# A nanobody against the sporulation lipoprotein YhcN/YlaJ

The target is the sporulation lipoprotein YhcN/YlaJ from Psychrobacillus.

Target sequence: MKRLLILLTLTLLVTACGSVNENIKAEMHGDVEQVLTTIETSLEMDREPTSEEWETFNEYKEKYDSKLSDGELSDDERLLDTLVEGLISKVDNKQSLDSADKRLKGEIEEIRTFMEKGEY

Starting nanobody, numbered sequentially along the chain: QVQLQESGGGLVQAGGSLRLSCAASGRTFIILSMGWFRQAPGKEREFVATVFGFTGRTVYADFVKGRFTLSRDNAKNMVYLQMNSLKPEDTAVYYCGAEVLERGGSGWEWQEYWGQGTQVTVSS

Folding the sequences together gives this model.
């Protein structure tokens, strides 16, 4: 049955691609991962983010500022947003951050671990 | 609200070792990172090492070259910097620094805290 297969496929995709931390919705996990991957690309290429990459960060901030204001975020999602927006701010101020690349990479792994475990 | 207390500095001969300790205390907080910076006279503060709260991974400045090892005791909110093969160039005030999340009125608040520093002097 095509509708049952679509529902099962959608459920399997959400389960397979979803966050290990049950308090973080799969949508947010994906949005955060896009931000992290974008930052990693600029770090690996030893360059500042492009204007297009900054638009990605701004779109993330606008979306999650709205969700925060509307009360749509769980406690873990609010903590995650704090970490991600803090990371974006550090990218913006990278030139004043000593050993910036190493520390930013470490923080990216922190955020991924929080999305995986959720426990502190 | 969070206090950092360093200990373990002192005077040591070149090639010697020292162990620095830093304890974080205060009301409910989550440690995001905790580590060490140093400042020699007439120089800017420079990064030495940090350990991350969630992963437990460590990051070191390039000059460390395996001579220093940062470790932590999560139960006590402490970090330790084992400093081996010390050189006169390592002479500095060593500051413990921490990034924490504190529960605020409307959510989580990021804060940065510093200790008062501990002097390390390496004589030739």
């Amino acid at each position: 049955m095509k509708r049952l297969l679509i529902l099962l496929t959608l459920t399997l995709l959400v389960t397979a691609c979803g966050s290990v931390n049950e308090n973080i919705k799969a949508e947010m996990h994906g949005d955060v991962e896009q931000v992290l991957t974008t930052i990693e690309t600029s770090l690996e290429m030893d360059r500042e983010p492009t204007s297009e990459e900054w638009e990605t960060f701004n779109e993330y901030k606008e979306k999650y500022d709205s969700k925060l204001s509307d009360g749509e975020l769980s406690d873990d999602e609010r903590l995650l947003d704090t970490l991600v927006e803090g990371l974006i701010s550090k990218v913006d101020n990278k030139q004043s951050l000593d050993s910036a690349d190493k520390r930013l990479k470490g923080e990216i792994e922190e955020i991924r671990t929080f999305m995986e475990k959720g426990e502190y | 609200q969070v206090q950092l207390q360093e200990s373990g500095g002192g005077l040591v001969q070149a090639g010697g070792s020292l162990r620095l300790s830093c304890a974080a205390s205060g009301r409910t907080f989550i440690i995001l990172s905790m580590g060490w910076f140093r400042q020699a006279p007439g120089k800017e503060r420079e990064f030495v090492a940090t350990v991350f709260g969630f992963t437990g991974r460590t990051v070191y400045a390039d000059f460390v070259k395996g001579r220093f090892t940062l470790s932590r005791d999560n139960a006590k909110n402490m970090v330790y910097l084992q400093m081996n093969s010390l050189k006169p160039e390592d002479t500095a005030v060593y500051y413990c620094g921490a990034e924490v999340l504190e529960r605020g009125g409307s959510g989580w608040e990021w804060q940065e805290y510093w200790g008062q520093g501990t002097q390390v002097t390496v004589s030739s």

All structures and binding effects here are predictions rather than measurements, and they may be mistaken.

## CDR2 and the helix around target E107

The first variant replaces F with Y at binder position 52, and computed binding goes down. F52 lies against target G106, E107 and E110, where the glycine leaves room for a flat ring. Tyrosine keeps these contacts and adds a hydrogen bond to the backbone of target R103. Meanwhile, binder E99 comes near the like-charged target E107. That repulsion may contribute, but the contacts do not clearly explain the decline. The starting sequence remains the working design.

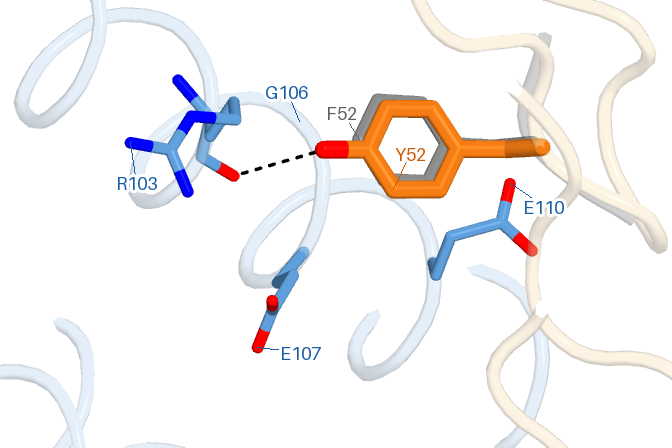
F to Y at position 52 beside target R103, G106, E107 and E110, with the old side chain gray, the new one orange and the target blue. These views use one predicted model apiece and draw its polar contacts as dashes; a bond that most other predictions lack is treated as absent in the text.

## CDR3 and the helix from target D75 to T82

With S to N at position 106 and W to Y at position 108, computed binding goes up. S106 has no stable partner, whereas N106 makes a backbone hydrogen bond with target R78. W108 rests on target L79. Y108 keeps that contact, extends to R78 and T82, and hydrogen-bonds to D75. A ring with a polar tip plausibly suits this mixed surface, although the credit cannot be divided between the replacements. Both enter the working design.

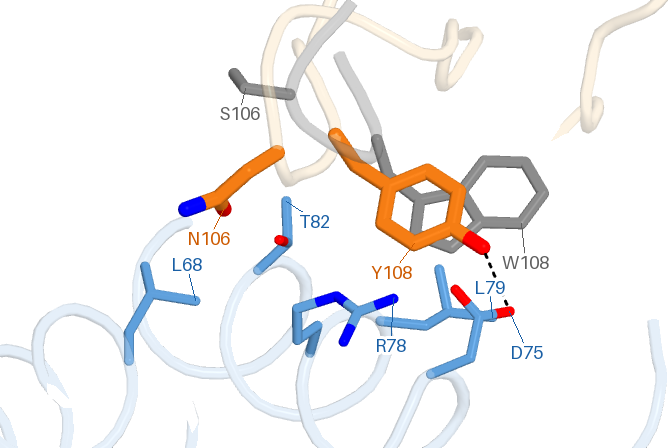
W to Y at position 108 and S to N at position 106, with target L68, D75, R78, L79 and T82.

## The flanks of the interface

Computed binding goes down sharply with I to R at position 30 and V to T at position 59. I30 touches target L79 and Y120, but arginine keeps only Y120. V59 touches target K102 and R103, but threonine keeps only K102. Binder F47 also loses its hold on target D98, and F54 its packing against E110, though new framework contacts appear. Making these hydrophobic positions polar may shift how the nanobody sits. Neither replacement is kept.

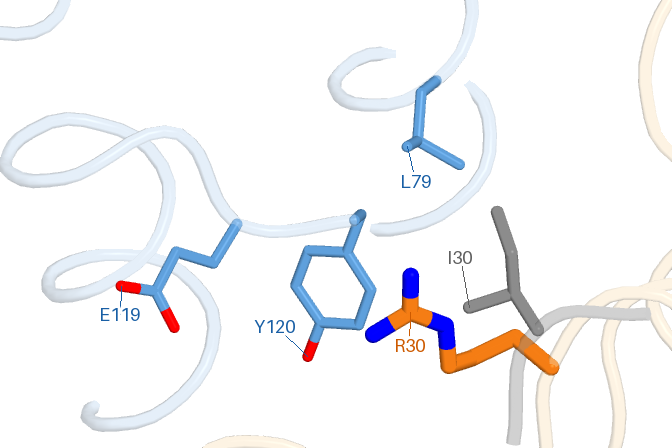
I to R at position 30, with target L79, E119 and Y120.

The next variant combines R to T at position 57 with Y to F at position 108, and computed binding goes down. T57 hydrogen-bonds to target E109, where R57 had a packing contact. F108 still covers target R78, L79 and T82, but without a hydroxyl it cannot hydrogen-bond to D75. Binder F47 also loses its backbone bond to target D98. The missing hydroxyl is a plausible cause, though it is not tested alone. The working design keeps R57 and Y108.

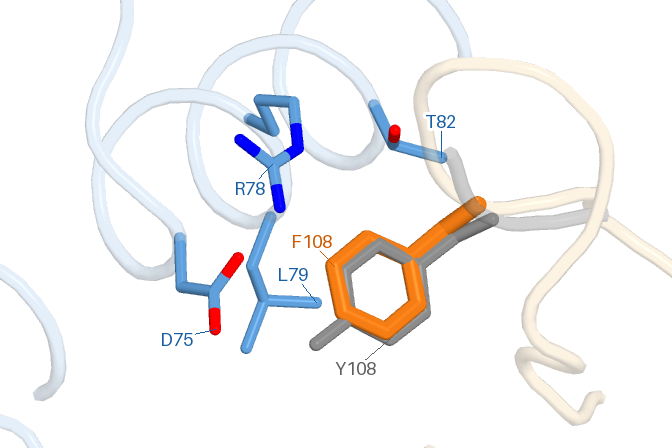
Y to F at position 108, with target D75, R78, L79 and T82.

## The CDR2 tip and the target's C-terminal end

When F is replaced by L at position 54, computed binding goes up. Both residues make a backbone hydrogen bond with target E110 and nestle against E110, T113, F114 and Y120. Phenylalanine also reaches K117 and E119, which leucine does not. The contacts alone do not explain the gain, but a smaller, more flexible hydrophobic side chain may fit beside the target's rings more comfortably. L54 joins the working design.

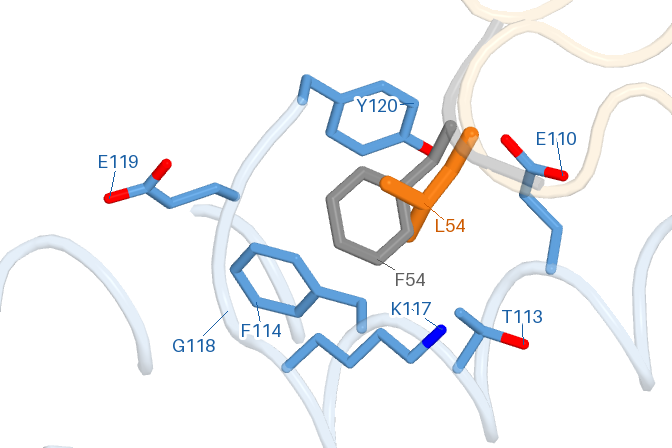
F to L at position 54, with target E110, T113, F114, K117, E119 and Y120.

## CDR3 beside target K90

W to D at position 110 leaves computed binding about level. The tryptophan only grazes target T82 and K90, and the aspartate only grazes K90, forming no salt bridge. Elsewhere, binder Y60 loses its backbone bond to target K102, and binder E99 approaches target E107. So drastic a replacement with so little effect suggests that this position contributes little here. The working design keeps W110.

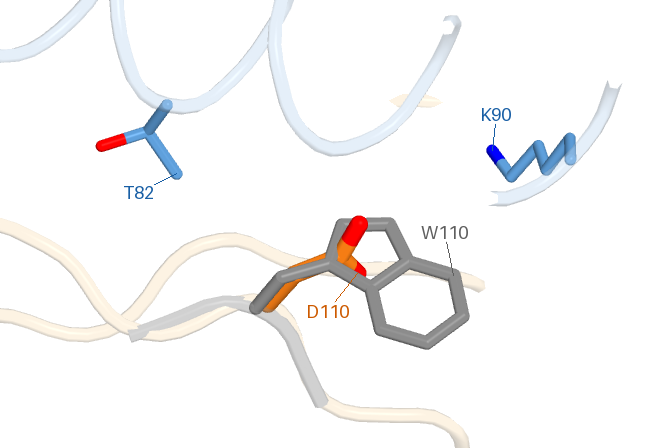
W to D at position 110, with target T82 and K90.

## CDR2 and the surface around target E110

Replacing F with R at position 52 sends computed binding far down. The variant has no reliable docked arrangement, so its contacts cannot be read. Arginine might seem a natural partner for target E107 and E110, but the site probably needs a flat ring over G106 more than a complementary charge. F52 stays.

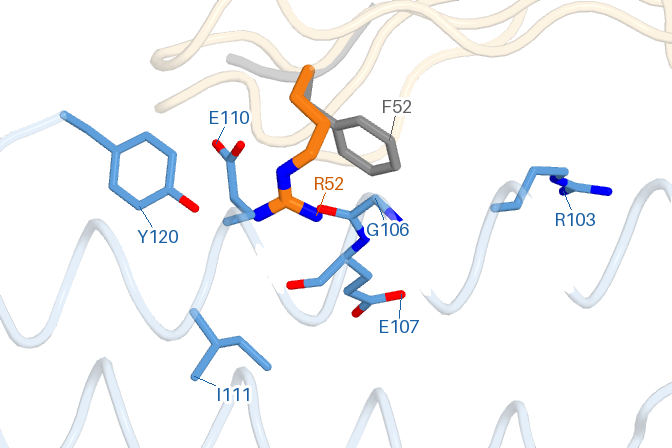
F to R at position 52, laid onto the earlier design's pose, with target R103, G106, E107 and E110.

I to T at position 30 comes with L to G at position 54, and computed binding goes down steeply. T30 still touches target Y120, as I30 does. G54 keeps the backbone bond to target E110 but has no side chain to lay against E110, T113, F114 and Y120. Neighboring binder G53 loses its own backbone bond to E110. New polar contacts, including a salt bridge from binder R57 to E110, do not compensate. The emptied hydrophobic patch is the likelier cause, though the pairing leaves this unproven. Both replacements are dropped.

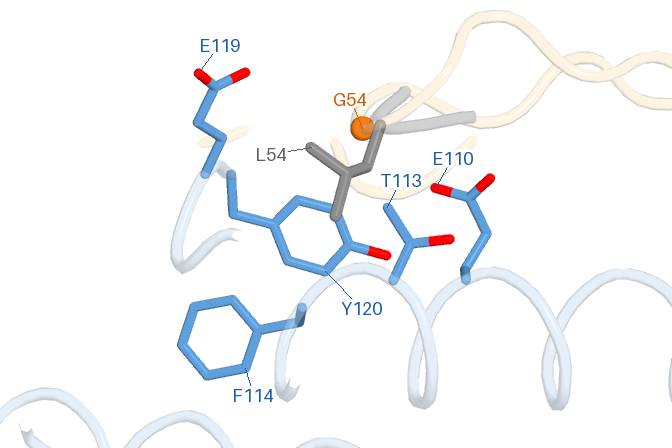
L to G at position 54, with target E110, T113, F114, E119 and Y120.

On its own, L to R at position 54 also takes computed binding down by a large margin. Arginine retains the backbone bond to target E110, touches T113 and Y120, and hydrogen-bonds to the backbone of E119. It gives up leucine's packing against E110 and F114, however, and binder G53 again loses its bond to E110. A new hydrogen bond seems a poor exchange for hydrophobic cover of F114. L54 stays.

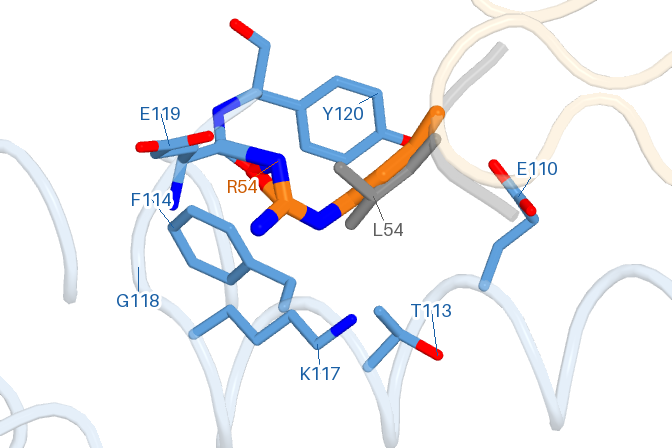
L to R at position 54, with target E110, T113, F114, E119 and Y120.

For F to E at position 52 together with V to S at position 59, computed binding goes far down. No dependable pose emerges. In the working design, F52 lies against target E107 and E110, so a glutamate there would probably be repelled as well as lacking the ring. Serine also removes the branched side chain that meets target K102. Their separate effects are unknown, and neither is kept.

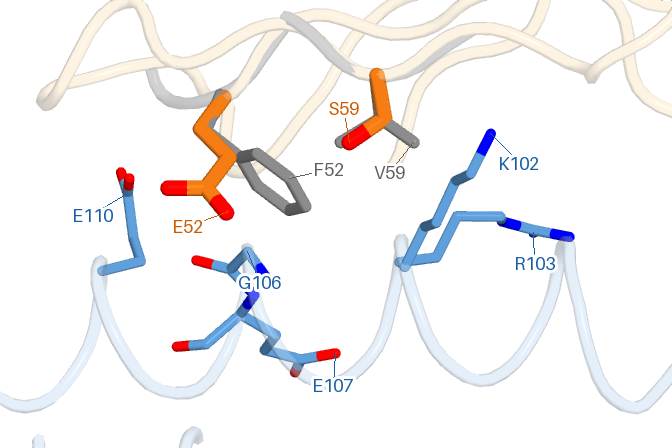
F to E at position 52 and V to S at position 59, laid onto the earlier design's pose, with target K102, R103, G106, E107 and E110.

## The CDR2 and CDR3 contact patches

A variant with L to T at position 54 and Y to K at position 108 sees computed binding go down heavily. The model cannot place it with confidence. Threonine is shorter and more polar than the leucine that reaches target F114 and Y120. Lysine could in principle pair with target D75, but it lacks the ring that covers L79 and brings positive charge near R78. Both patches may be weakened at once, and the working design is unchanged.

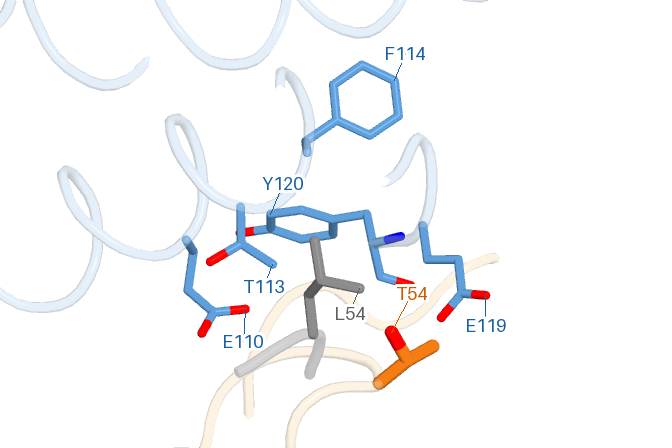
L to T at position 54, with target E110, T113, F114, E119 and Y120.

Computed binding goes down with L to F at position 54 and R to I at position 57. The restored phenylalanine gains target E119 but loses T113. Isoleucine touches target E109 without arginine's salt bridge to it, and loses the contact with G106. Binder L32 also leaves target Y120, and Y60 loses its backbone bond to K102. The earlier preference for leucine at 54 could account for the decline, so the salt bridge need not be responsible. Neither replacement is kept.

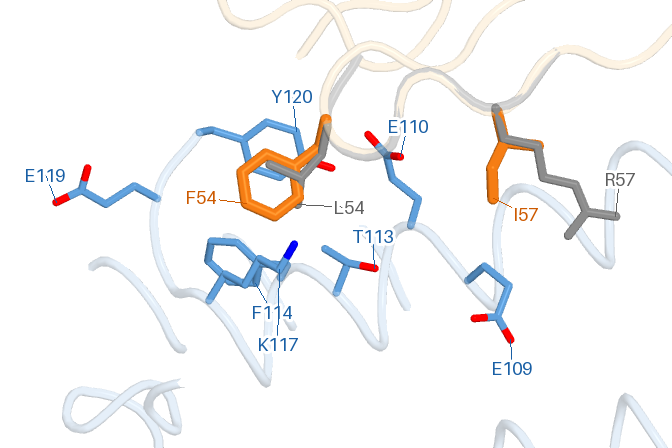
L to F at position 54 and R to I at position 57, with target E109, E110, T113, F114, E119 and Y120.

The single replacement of L by Q at position 101 drives computed binding far down. L101 rests against target L79. Glutamine keeps that contact and adds T82, with a hydrogen bond. Farther away, binder T55, R57 and Y60 lose contacts with target E109, G106 and K102, respectively, while binder E99 pairs with target R103 and nears E107. A polar amide may be costly to bury beside L79, and it may shift the whole nanobody. L101 stays.

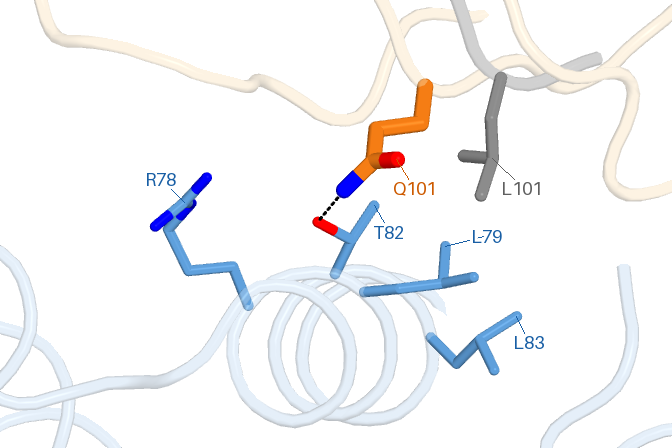
L to Q at position 101, with target R78, L79, T82 and L83.

With L to P at both positions 32 and 54, computed binding goes down sharply. P32 keeps target Y120 but loses L83. P54 also keeps only Y120, and the backbone bonds from binder positions 53, 54 and 55 to target E110 all disappear. Proline has no backbone NH to donate and restricts a loop's shape, which fits this disruption, though P32 may share the blame. Both leucines stay.

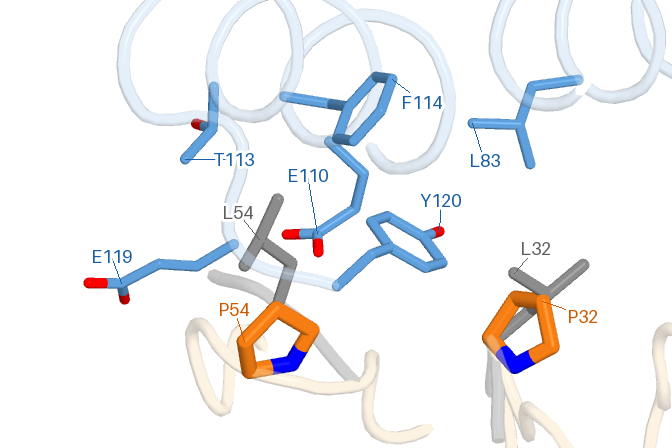
L to P at positions 32 and 54, with target L83, E110, T113, F114, E119 and Y120.

F to N at position 52 and Y to N at position 108 together bring computed binding far down. Again there is no trustworthy pose to inspect. Asparagine can hydrogen-bond, but it is probably too small and polar to replace the rings over target G106 and L79. Neither replacement is carried forward.

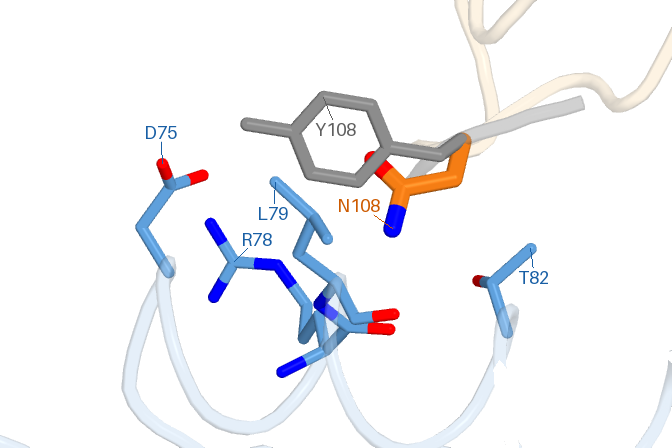
Y to N at position 108, laid onto the earlier design's pose, with target D75, R78, L79 and T82.

## CDR1, CDR2 and the glutamates from target E107 to E110

Pairing L to Y at position 32 with F to Y at position 52 makes computed binding go up. L32 touches target L83 and Y120. Y32 keeps L83, trades Y120 for E107 and E110, and hydrogen-bonds to E107. Y52 retains phenylalanine's contacts and again bonds to the backbone of target R103. Binder L101 gains target L83 and N106 gains L68, while L54 loses its packing against E110.

Y52 alone lowered computed binding in the starting design, so the gain may come from Y32 or from the combination in this newer background. Binder E99 nears target E107 here too, so that repulsion cannot be decisive by itself. Both tyrosines enter the working design.

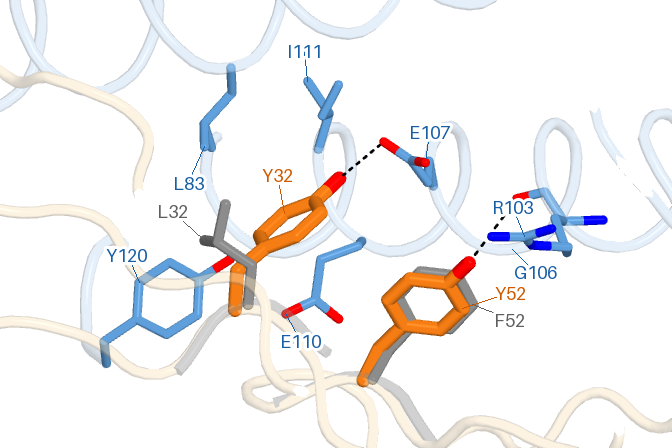
L to Y at position 32 and F to Y at position 52, with target L83, R103, G106, E107, E110 and Y120.

After R to S at position 57, computed binding is essentially unchanged. Arginine touches target G106 and forms a salt bridge with E109, whereas serine simply hydrogen-bonds to E109. The salt bridge appears dispensable, perhaps because water competes for both charges. The working design keeps R57.

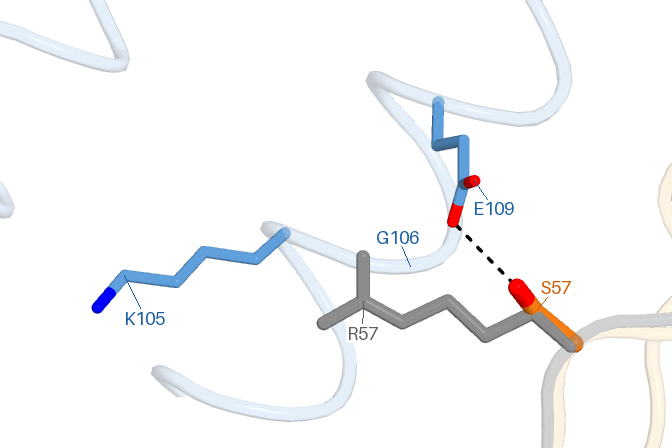
R to S at position 57, with target K105, G106 and E109.

## The whole interface

The best design overall carries Y32, Y52, L54, N106 and Y108. Its computed binding is far above that of the starting nanobody, and its interface is predicted with confidence.

Final sequence: QVQLQESGGGLVQAGGSLRLSCAASGRTFIIYSMGWFRQAPGKEREFVATVYGLTGRTVYADFVKGRFTLSRDNAKNMVYLQMNSLKPEDTAVYYCGAEVLERGGNGYEWQEYWGQGTQVTVSS

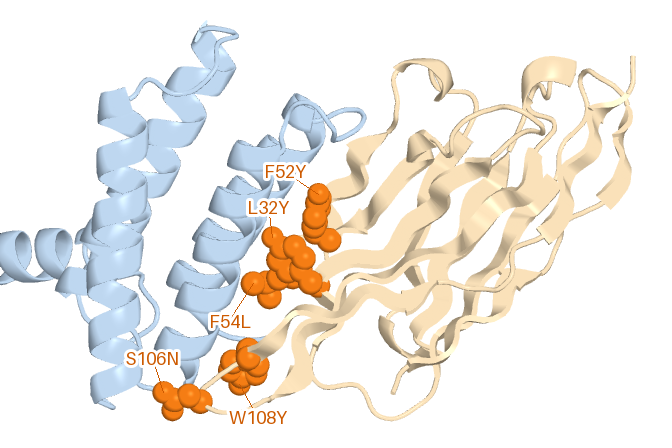
The final complex, with the target pale blue, the binder pale orange and the side chains that differ from the start as orange spheres.

## What this target wants from a binder

Along the target helix from G106 to F114, the predictions favor an aromatic ring at binder position 52 and leucine at 54, with the backbone of positions 53 to 55 free to hydrogen-bond to target E110. Tyrosine at 52 is favored only in the design that also has Y32, which spans target L83 and E107.

Along the helix from target D75 to L83, they favor leucine at binder position 101 and tyrosine at 108, whose ring covers L79 while its hydroxyl reaches D75. N106, introduced with Y108, ends up against target L68. Binder I30, V59 and the framework residues facing target D98 to R103 are best retained, though none is tested alone. Binder positions 57 and 110 appear more tolerant.

The predictions argue against charged or small polar residues in place of the rings at 52 and 108, and against polar residues at 54 and 101. Glycine and proline at 54 also appear only in variants with much lower computed binding. On this highly charged target, added hydrogen bonds seem to help mainly when hydrophobic packing is preserved.